Reshaping a minibinder against TsaE

A glutamate sits on a strand of TsaE, near a helical patch of leucine and isoleucine side chains and a second glutamate. This mix of charge, oily surface and available backbone is the site for an 88-residue helical minibinder. The target is the tRNA threonylcarbamoyladenosine biosynthesis protein TsaE from the Parcubacteria group, possibly just one domain of it. Every structure and every effect on binding here comes from computation, with no experiment behind it.

Target sequence: MQTTTHSLEEFSSEARRIASGLKASPDHATIVALSGDLGAGKTTFVQQVAAYFGIPESVTSPTFVIEKVYQLPNVGHPMSYTGLKLLIHIDAYRLKSSHDLKILGWPELIAEPSNLILIEWPERVAEAIPPQAIRISIEHIDAETRGITIVQ

Starting binder: GIKEVKKELKKRLKQLKKDIKRYNRFFGRRVEKLEKALEEVDDSEDAADTLDLILQGLVTAYEVLKLIINYDVDSHLNWAAEQIKKLQ

The predicted pose of the binder on its target:
């Protein structure tokens, strides 16, 4: 199902709506695999998901790093919470294969139920992306217009 | 060069593993994986790319250590950034 957004505000609202459905699994990490061309809005999507979970935007300074780890805030409503403790942002653009993810400890990351993993460029490491991953494609339509498709 | 980066990185990963294991066994196991990957680095044409990945993993682990216990990581992160620039 594709949602078309016509502004940054609409894009942000859709990213936050998707984030509101993210909850910890009992057996494995929650994985969001973000596809789309360079400049389509994948990193902006990650920033909006992080903002939804209360991570300050000032902590997400862009660099050419592969992995960034963020701690989700402790909030006062224990049974209304997602069960997620860490947001892990991976940009696989520079990775050659799923072997590179193994060097970085991917099996340990995906085995932890309290991890929320947002991985950009999952096609670079397709064999490593488990079938339960939530796959989202972001399409650049024009300067202000994006298509967001939840695949699967 | 590559041999000098490998030698210093081995020393730093060993110390990092010791420091982070006390607070988070999950990240301790990730540092152990970085140590194993480092032992496999040879003088091949892929060595610089693999060292870059291991340095990225070291940066992540120190950033996590800072989050957990407010550990002073500045000298370690500065050293790693310098090595990443040299490899590129």
């Amino acid at each position: 199902m594709q949602t078309t957004t016509h502004s940054l505000e609409e894009f942000s609202s859709e990213a936050r709506r998707i984030a509101s459905g993210l909850k910890a699994s009992p057996d494995h990490a929650t994985i969001v695999a973000l596809s789309g061309d360079l400049g389509a809005g994948k990193t902006t999507f990650v920033q909006q998901v992080a903002a939804y979970f209360g991570i300050p935007e000032s902590v997400t300074s862009p660099t050419f790093v592969i992995e960034k780890v963020y701690q989700l805030p402790n909030v006062g409503h224990p049974m209304s919470y997602t069960g997620l403790k860490l947001l892990i942002h991976i940009d696989a653009y520079r990775l050659k294969s799923s072997h590179d993810l193994k060097i970085l400890g991917w099996p340990e990351l995906i085995a932890e139920p309290s991890n929320l993993i947002l991985i950009e460029w999952p096609e670079r490491v397709a064999e490593a992306i488990p079938p339960q991953a939530i796959r989202i494609s972001i399409e650049h339509i024009d300067a202000e217009t994006r298509g967001i498709t939840i695949v699967q | 060069g590559i041999k000098e980066v490998k030698k210093e990185l081995k020393k730093r990963l060993k110390q990092l593993k010791k420091d982070i294991k006390r607070y988070n066994r999950f990240f301790g196991r990730r540092v152990e994986k970085l140590e194993k990957a480092l032992e496999e680095v040879d003088d091949s044409e892929d060595a610089a790319d693999t060292l870059d990945l291991i340095l990225q993993g070291l940066v992540t682990a120190y950033e996590v250590l800072k989050l957990i216990i407010n550990y002073d990581v500045d000298s370690h992160l500065n050293w790693a950034a310098e090595q990443i620039k040299k490899l590129q």

The binder's second helix lies mainly against target I103 to L109, while its third follows target I66 to V69 and reaches K96 and D100. Each mutant is built on the running best and compared with it. Residues belong to the binder unless marked as the target's.

Q: L67, in the third helix, only grazes target V69 and Q71, and I69 has no steady contact. What do L67->Q and I69->G do?

A: Predicted binding is stronger, and this becomes the running best. Q67 hydrogen bonds to the backbone of target V69 and Q71, G69 stays out of contact, and Q56 now packs against target V65. An amide suits an open strand edge, though either change could be responsible.

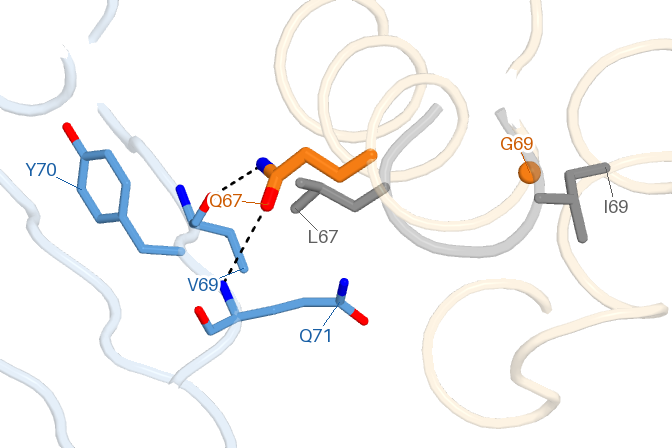
L67->Q and I69->G near target V69, Y70 and Q71, with old side chains gray, new ones orange and target residues blue. In every panel, a dashed line is a polar contact in that particular model; only those that persist from model to model count as bonds in the text.

Q: R30, in the second helix, forms a salt bridge with target E67, hydrogen bonds to the backbone of target L104 and leans on target L109. D52 has no steady partner in the running best. What about R30->G with D52->S?

A: Computed binding goes down sharply. Neither new residue holds on to the target. Losing the arginine, which links the target's strand and helical patch, is the likelier cause.

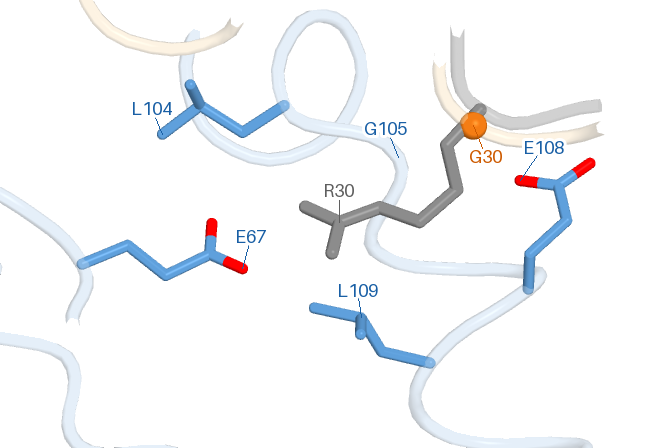
R30->G beside target E67, L104 and L109.

Q: F26, in the second helix, rests on target E108, L109 and E112, while H76 sits in a loop without steady contact. How do F26->M and H76->G fare?

A: The mutant scores above the running best and replaces it. M26 keeps target E108 and L109, R30 packs against target E108, and Y23 hydrogen bonds to target Q71, although Q56 loses some of its hold on the strand. Flexible methionine may fit better than a ring, or glycine may ease the loop.

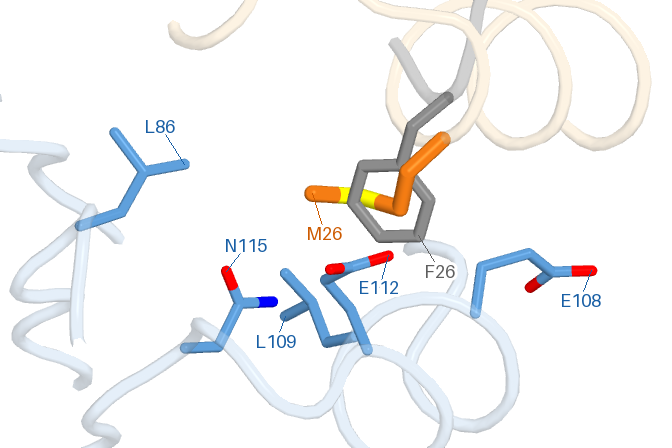
F26->M near target E108, L109 and E112.

Q: Q67 bonds to the backbone of target V69, and its neighbor I68 brushes target Q71. What follows from Q67->L and I68->E?

A: Predicted binding is much weaker. L67 packs against target Q71, E68 finds no partner, and Y23 loses its hydrogen bond. The missing bonds could matter, as could a new negative charge near an acidic site.

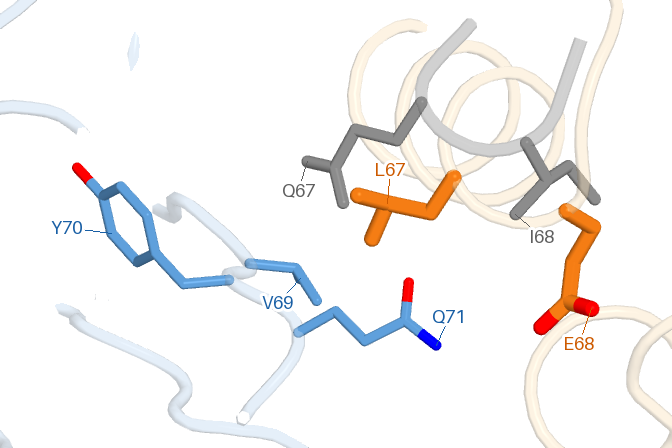
Q67->L and I68->E beside target V69, Y70 and Q71.

Q: R30 spans target E67 and L104, and Q56, in the third helix, lies against target I66. What happens with R30->N and Q56->P?

A: The design is far less likely to bind, by the model, which cannot place it reliably. Asparagine lacks arginine's reach and charge, and proline tends to disrupt the middle of a helix, so both are suspect.

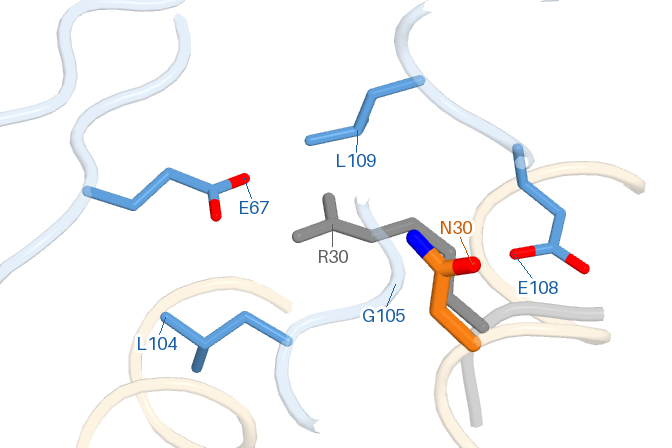
R30->N with target E67, L104 and E108.

Q: In the third helix, L53 touches target D100 and I103, and T60 touches target E67. How about L53->W and T60->N?

A: This one scores far below the running best, with no trustworthy bound arrangement. Tryptophan may be too bulky for the leucine's space, while asparagine gives up threonine's methyl group.

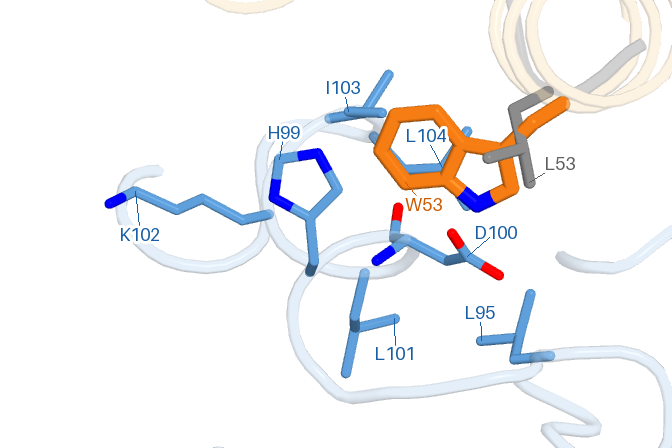
L53->W laid onto the earlier design's pose, near target D100, I103 and L104.

Q: M26 lies on target E108 and L109, and loop residue S44 has no lasting contact. What comes of M26->K and S44->G?

A: Computed binding drops steeply. K26 forms a salt bridge with target E112 but leaves target E108 and L109, while Q56 gains backbone hydrogen bonds. The new polar contacts apparently do not repay the lost hydrophobic packing, though the glycine may contribute.

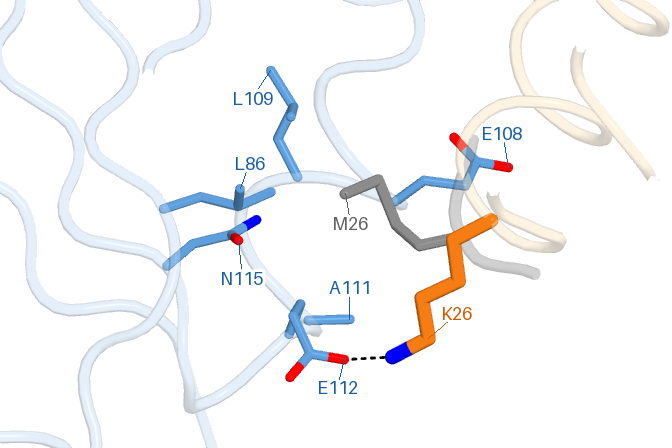
M26->K near target E108, L109 and E112.

Q: Loop residue N24 skims target L86, and K33, in the second helix, forms a salt bridge with target E108. What do N24->S and K33->P bring?

A: Computed binding goes up, and both changes are carried forward. S24 has no steady contact, and P33 packs against target I103. R29 takes over the salt bridge with target E108 and R30 settles against target G105, while Y23 lets go of target Q71. Proline is risky in a helix, but here its ring meets a hydrophobic surface and a neighbor supplies the charge, which may explain the gain.

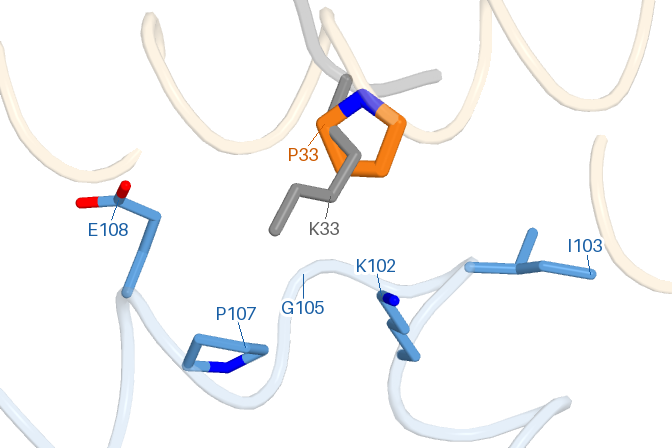
K33->P beside target I103, G105 and E108.

Q: M26 covers target E108 and L109, and R30 engages target E67, L104 and the residues nearby. What is the effect of M26->K with R30->M?

A: Predicted binding is far weaker. K26 touches only target E112, and M30 only target E108. F27 loses target V69, L34 loses target L104, and R29's salt bridge breaks, suggesting that the whole second helix loosens.

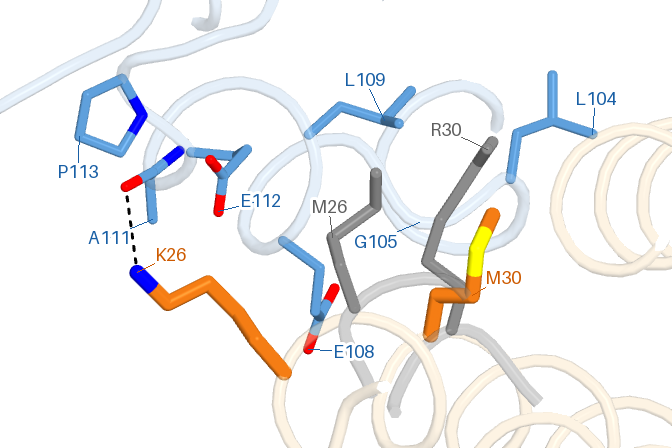
R30->M and M26->K near target L104, E108, L109 and E112.

Q: R29 pairs with target E108, and V64, in the third helix, packs against target V69. Where do R29->K and V64->E lead?

A: They lead to a large fall in computed binding. K29 still touches target E108 but makes no salt bridge, and E64 trades target V69 for a hydrogen bond to target Q71. A carboxylate is probably a poor cover for valine, though the lost bridge may also count.

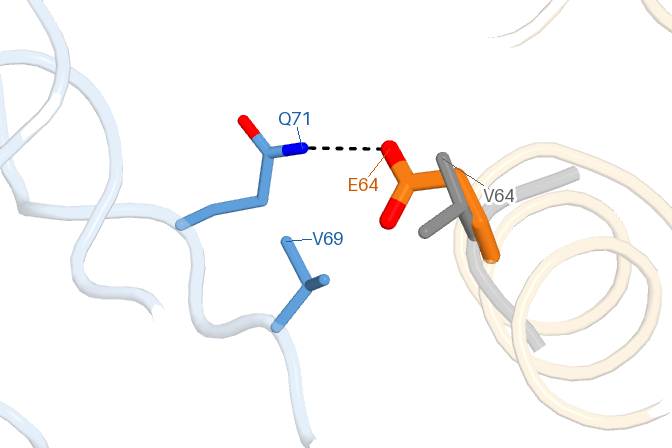
V64->E beside target V69 and Q71.

Q: Loop residue D46 makes only glancing contact with target K96, as I68 does with target Q71. What about D46->E and I68->F?

A: Predicted binding is about the same, so the running best stays. E46 has no steady contact, while F68 packs against target Q71 and L86. Extra packing at this edge brings no evident reward.

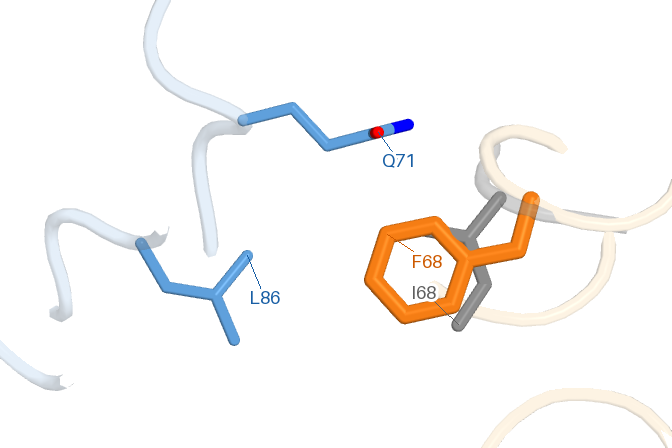
I68->F near target Q71 and L86.

Q: F27, in the second helix, sits against target V69, next to R30 and its salt bridge with target E67. How do F27->L and R30->I turn out?

A: By the model, the mutant is much less likely to bind, and its placement is uncertain. Isoleucine cannot make arginine's polar bonds, and leucine may fill less space than the ring did.

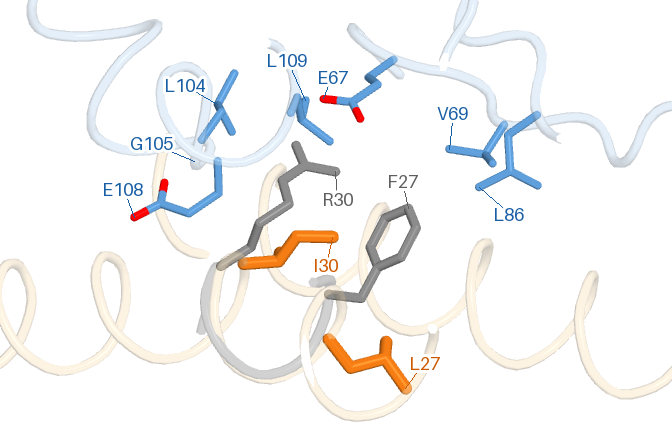
R30->I and F27->L with target E67, V69 and L104.

Q: Q67 hydrogen bonds to the backbone of target V69, and L77, in the fourth helix, has no steady contact. What do Q67->L and L77->A do?

A: The mutant scores level with the running best and is not kept. L67 packs against target V69 and Q71, with small shifts at M26, F27 and Q56. Packing seems able to replace the hydrogen bond, which points to I68->E as the likelier problem in the earlier Q67->L mutant.

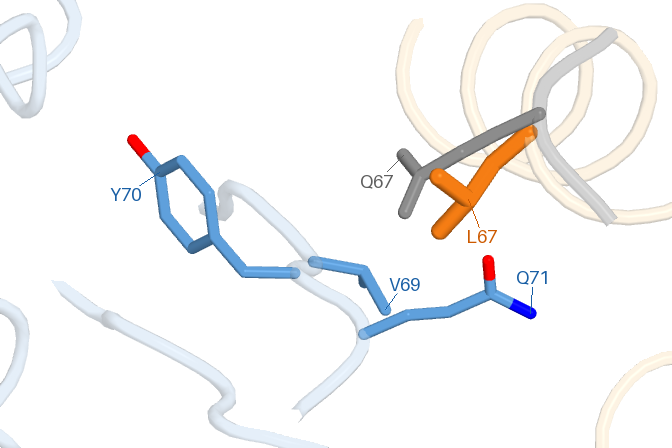
Q67->L beside target V69, Y70 and Q71.

Q: R30 links target E67 and L104, and L34, a turn along, packs against target I103 and L104. What happens with R30->Y and L34->K?

A: Computed binding goes down a long way. Y30 keeps the bond to the backbone of target L104 but loses target E67. K34 packs against target I103 and bonds to its backbone, while R29 loses target E108. Backbone bonds appear not to make up for lost salt bridges and a charge on the oily patch.

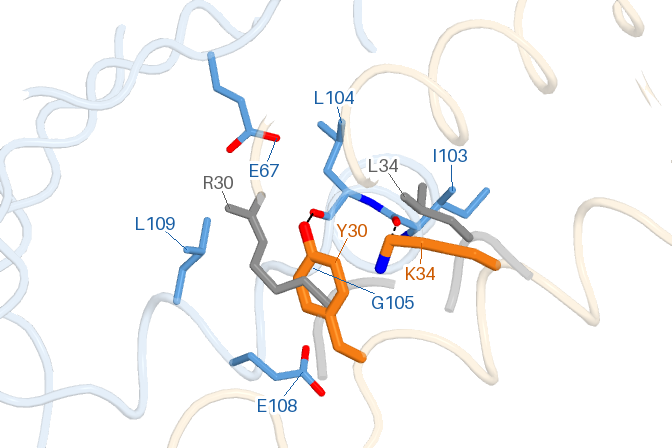
R30->Y and L34->K near target E67, I103, L104 and E108.

Q: With F27 resting on target V69 and R30 paired with target E67, how does F27->I with R30->Y compare?

A: It scores far below the running best, and no convincing complex emerges. Tyrosine again removes the positive charge, and the smaller isoleucine may weaken the packing beside it.

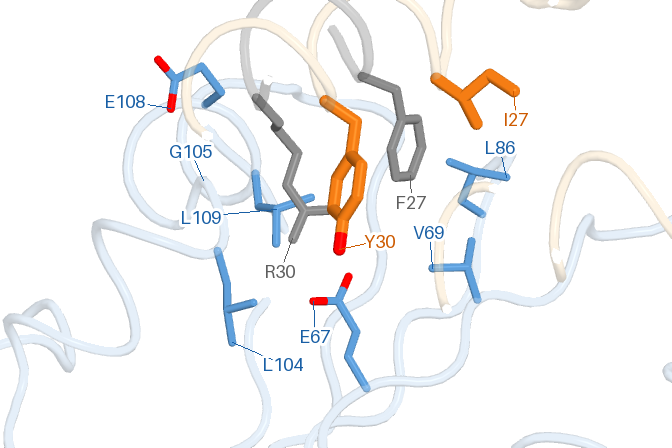
R30->Y and F27->I with target E67, V69 and L104.

Q: R30 reaches target E67 and the backbone of target L104, while L53 nestles against target D100, I103 and L104. What of R30->K and L53->E?

A: Predicted binding is much weaker, with no dependable pose. Lysine keeps the charge but lacks arginine's broad hydrogen-bonding head. Glutamate would also put an acid beside target D100, so the blame cannot be assigned.

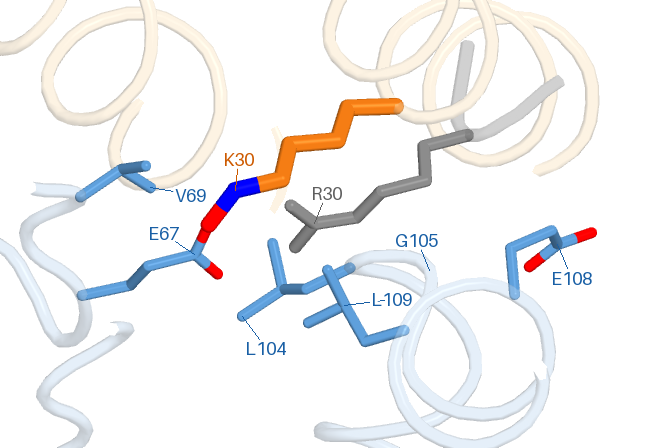
R30->K near target E67, L104 and E108.

Q: R29 holds a salt bridge to target E108, and I68 grazes target Q71. What results from R29->A and I68->L?

A: Computed binding goes down, though less steeply than in the other losses. A29 touches target E108 without a bridge, L68 still only grazes target Q71, and R30 slips off target G105. The bridge probably helps, and this milder loss hints that V64->E added to the damage when paired with R29->K.

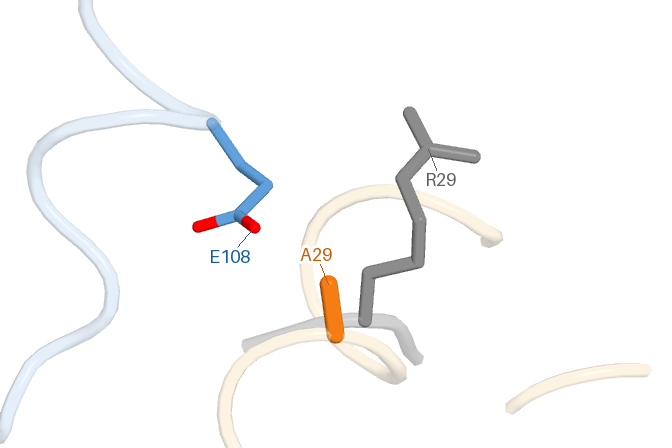
R29->A beside target E108.

Q: R30 ties target E67 to L104, and L53 covers target D100, I103 and L104. How do R30->K and L53->N fare?

A: The design is far less likely to bind, by the model, and again has no reliable placement. Asparagine is neutral, so repulsion at position 53 cannot explain both R30->K mutants. Losing the arginine, the leucine's packing, or both could.

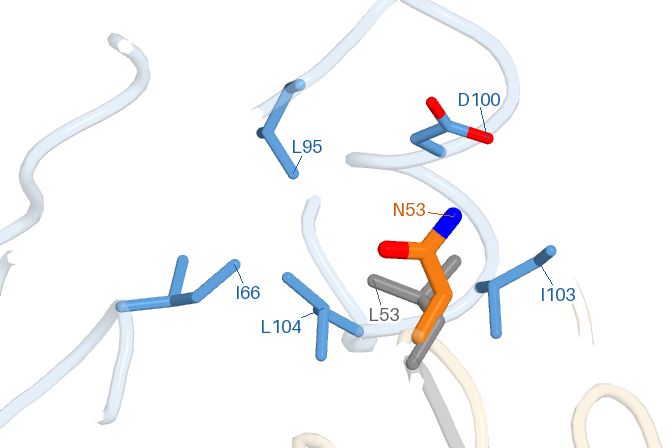
L53->N near target D100, I103 and L104.

The best design overall carries N24->S, F26->M, K33->P, L67->Q, I69->G and H76->G. Its predicted binding is much stronger than the start's, and its interface is modelled with confidence.

Final binder: GIKEVKKELKKRLKQLKKDIKRYSRMFGRRVEPLEKALEEVDDSEDAADTLDLILQGLVTAYEVLKQIGNYDVDSGLNWAAEQIKKLQ

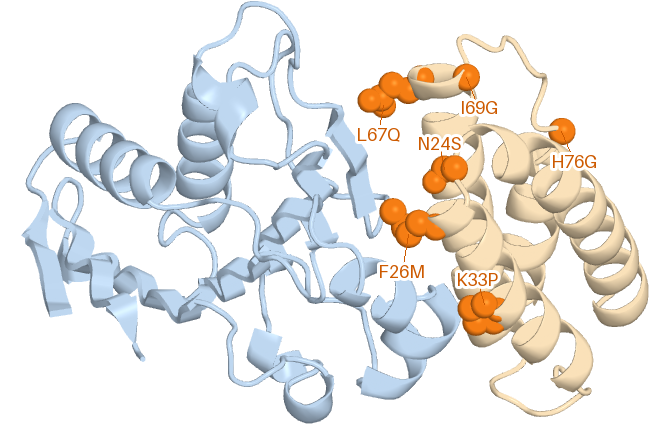
The final complex, with the target pale blue, the binder pale orange and side chains that differ from the start as orange spheres.

What does this target want? The predictions most consistently favor arginine at binder position 30, reaching both target E67 and the backbone of target L104. Every mutant replacing it scores far lower, although each carries a second change. Around it they favor hydrophobic side chains: M26 on target L109, F27 and V64 on target V69, and P33, L34 and L53 around target I103 and L104.

Polar contacts frame this core. R29 pairs with target E108, D49 with target K96, and Q56 and T60 bond to the target's backbone along the strand and adjoining loop. Position 67 appears to accept glutamine or leucine, and position 68 tolerates phenylalanine. The predictions disfavor charges at 26, 34, 53 and 64, an acid at 68, and tryptophan or asparagine at 53, all seen in paired changes. A new salt bridge or hydrogen bond looks like a poor trade when it costs hydrophobic packing.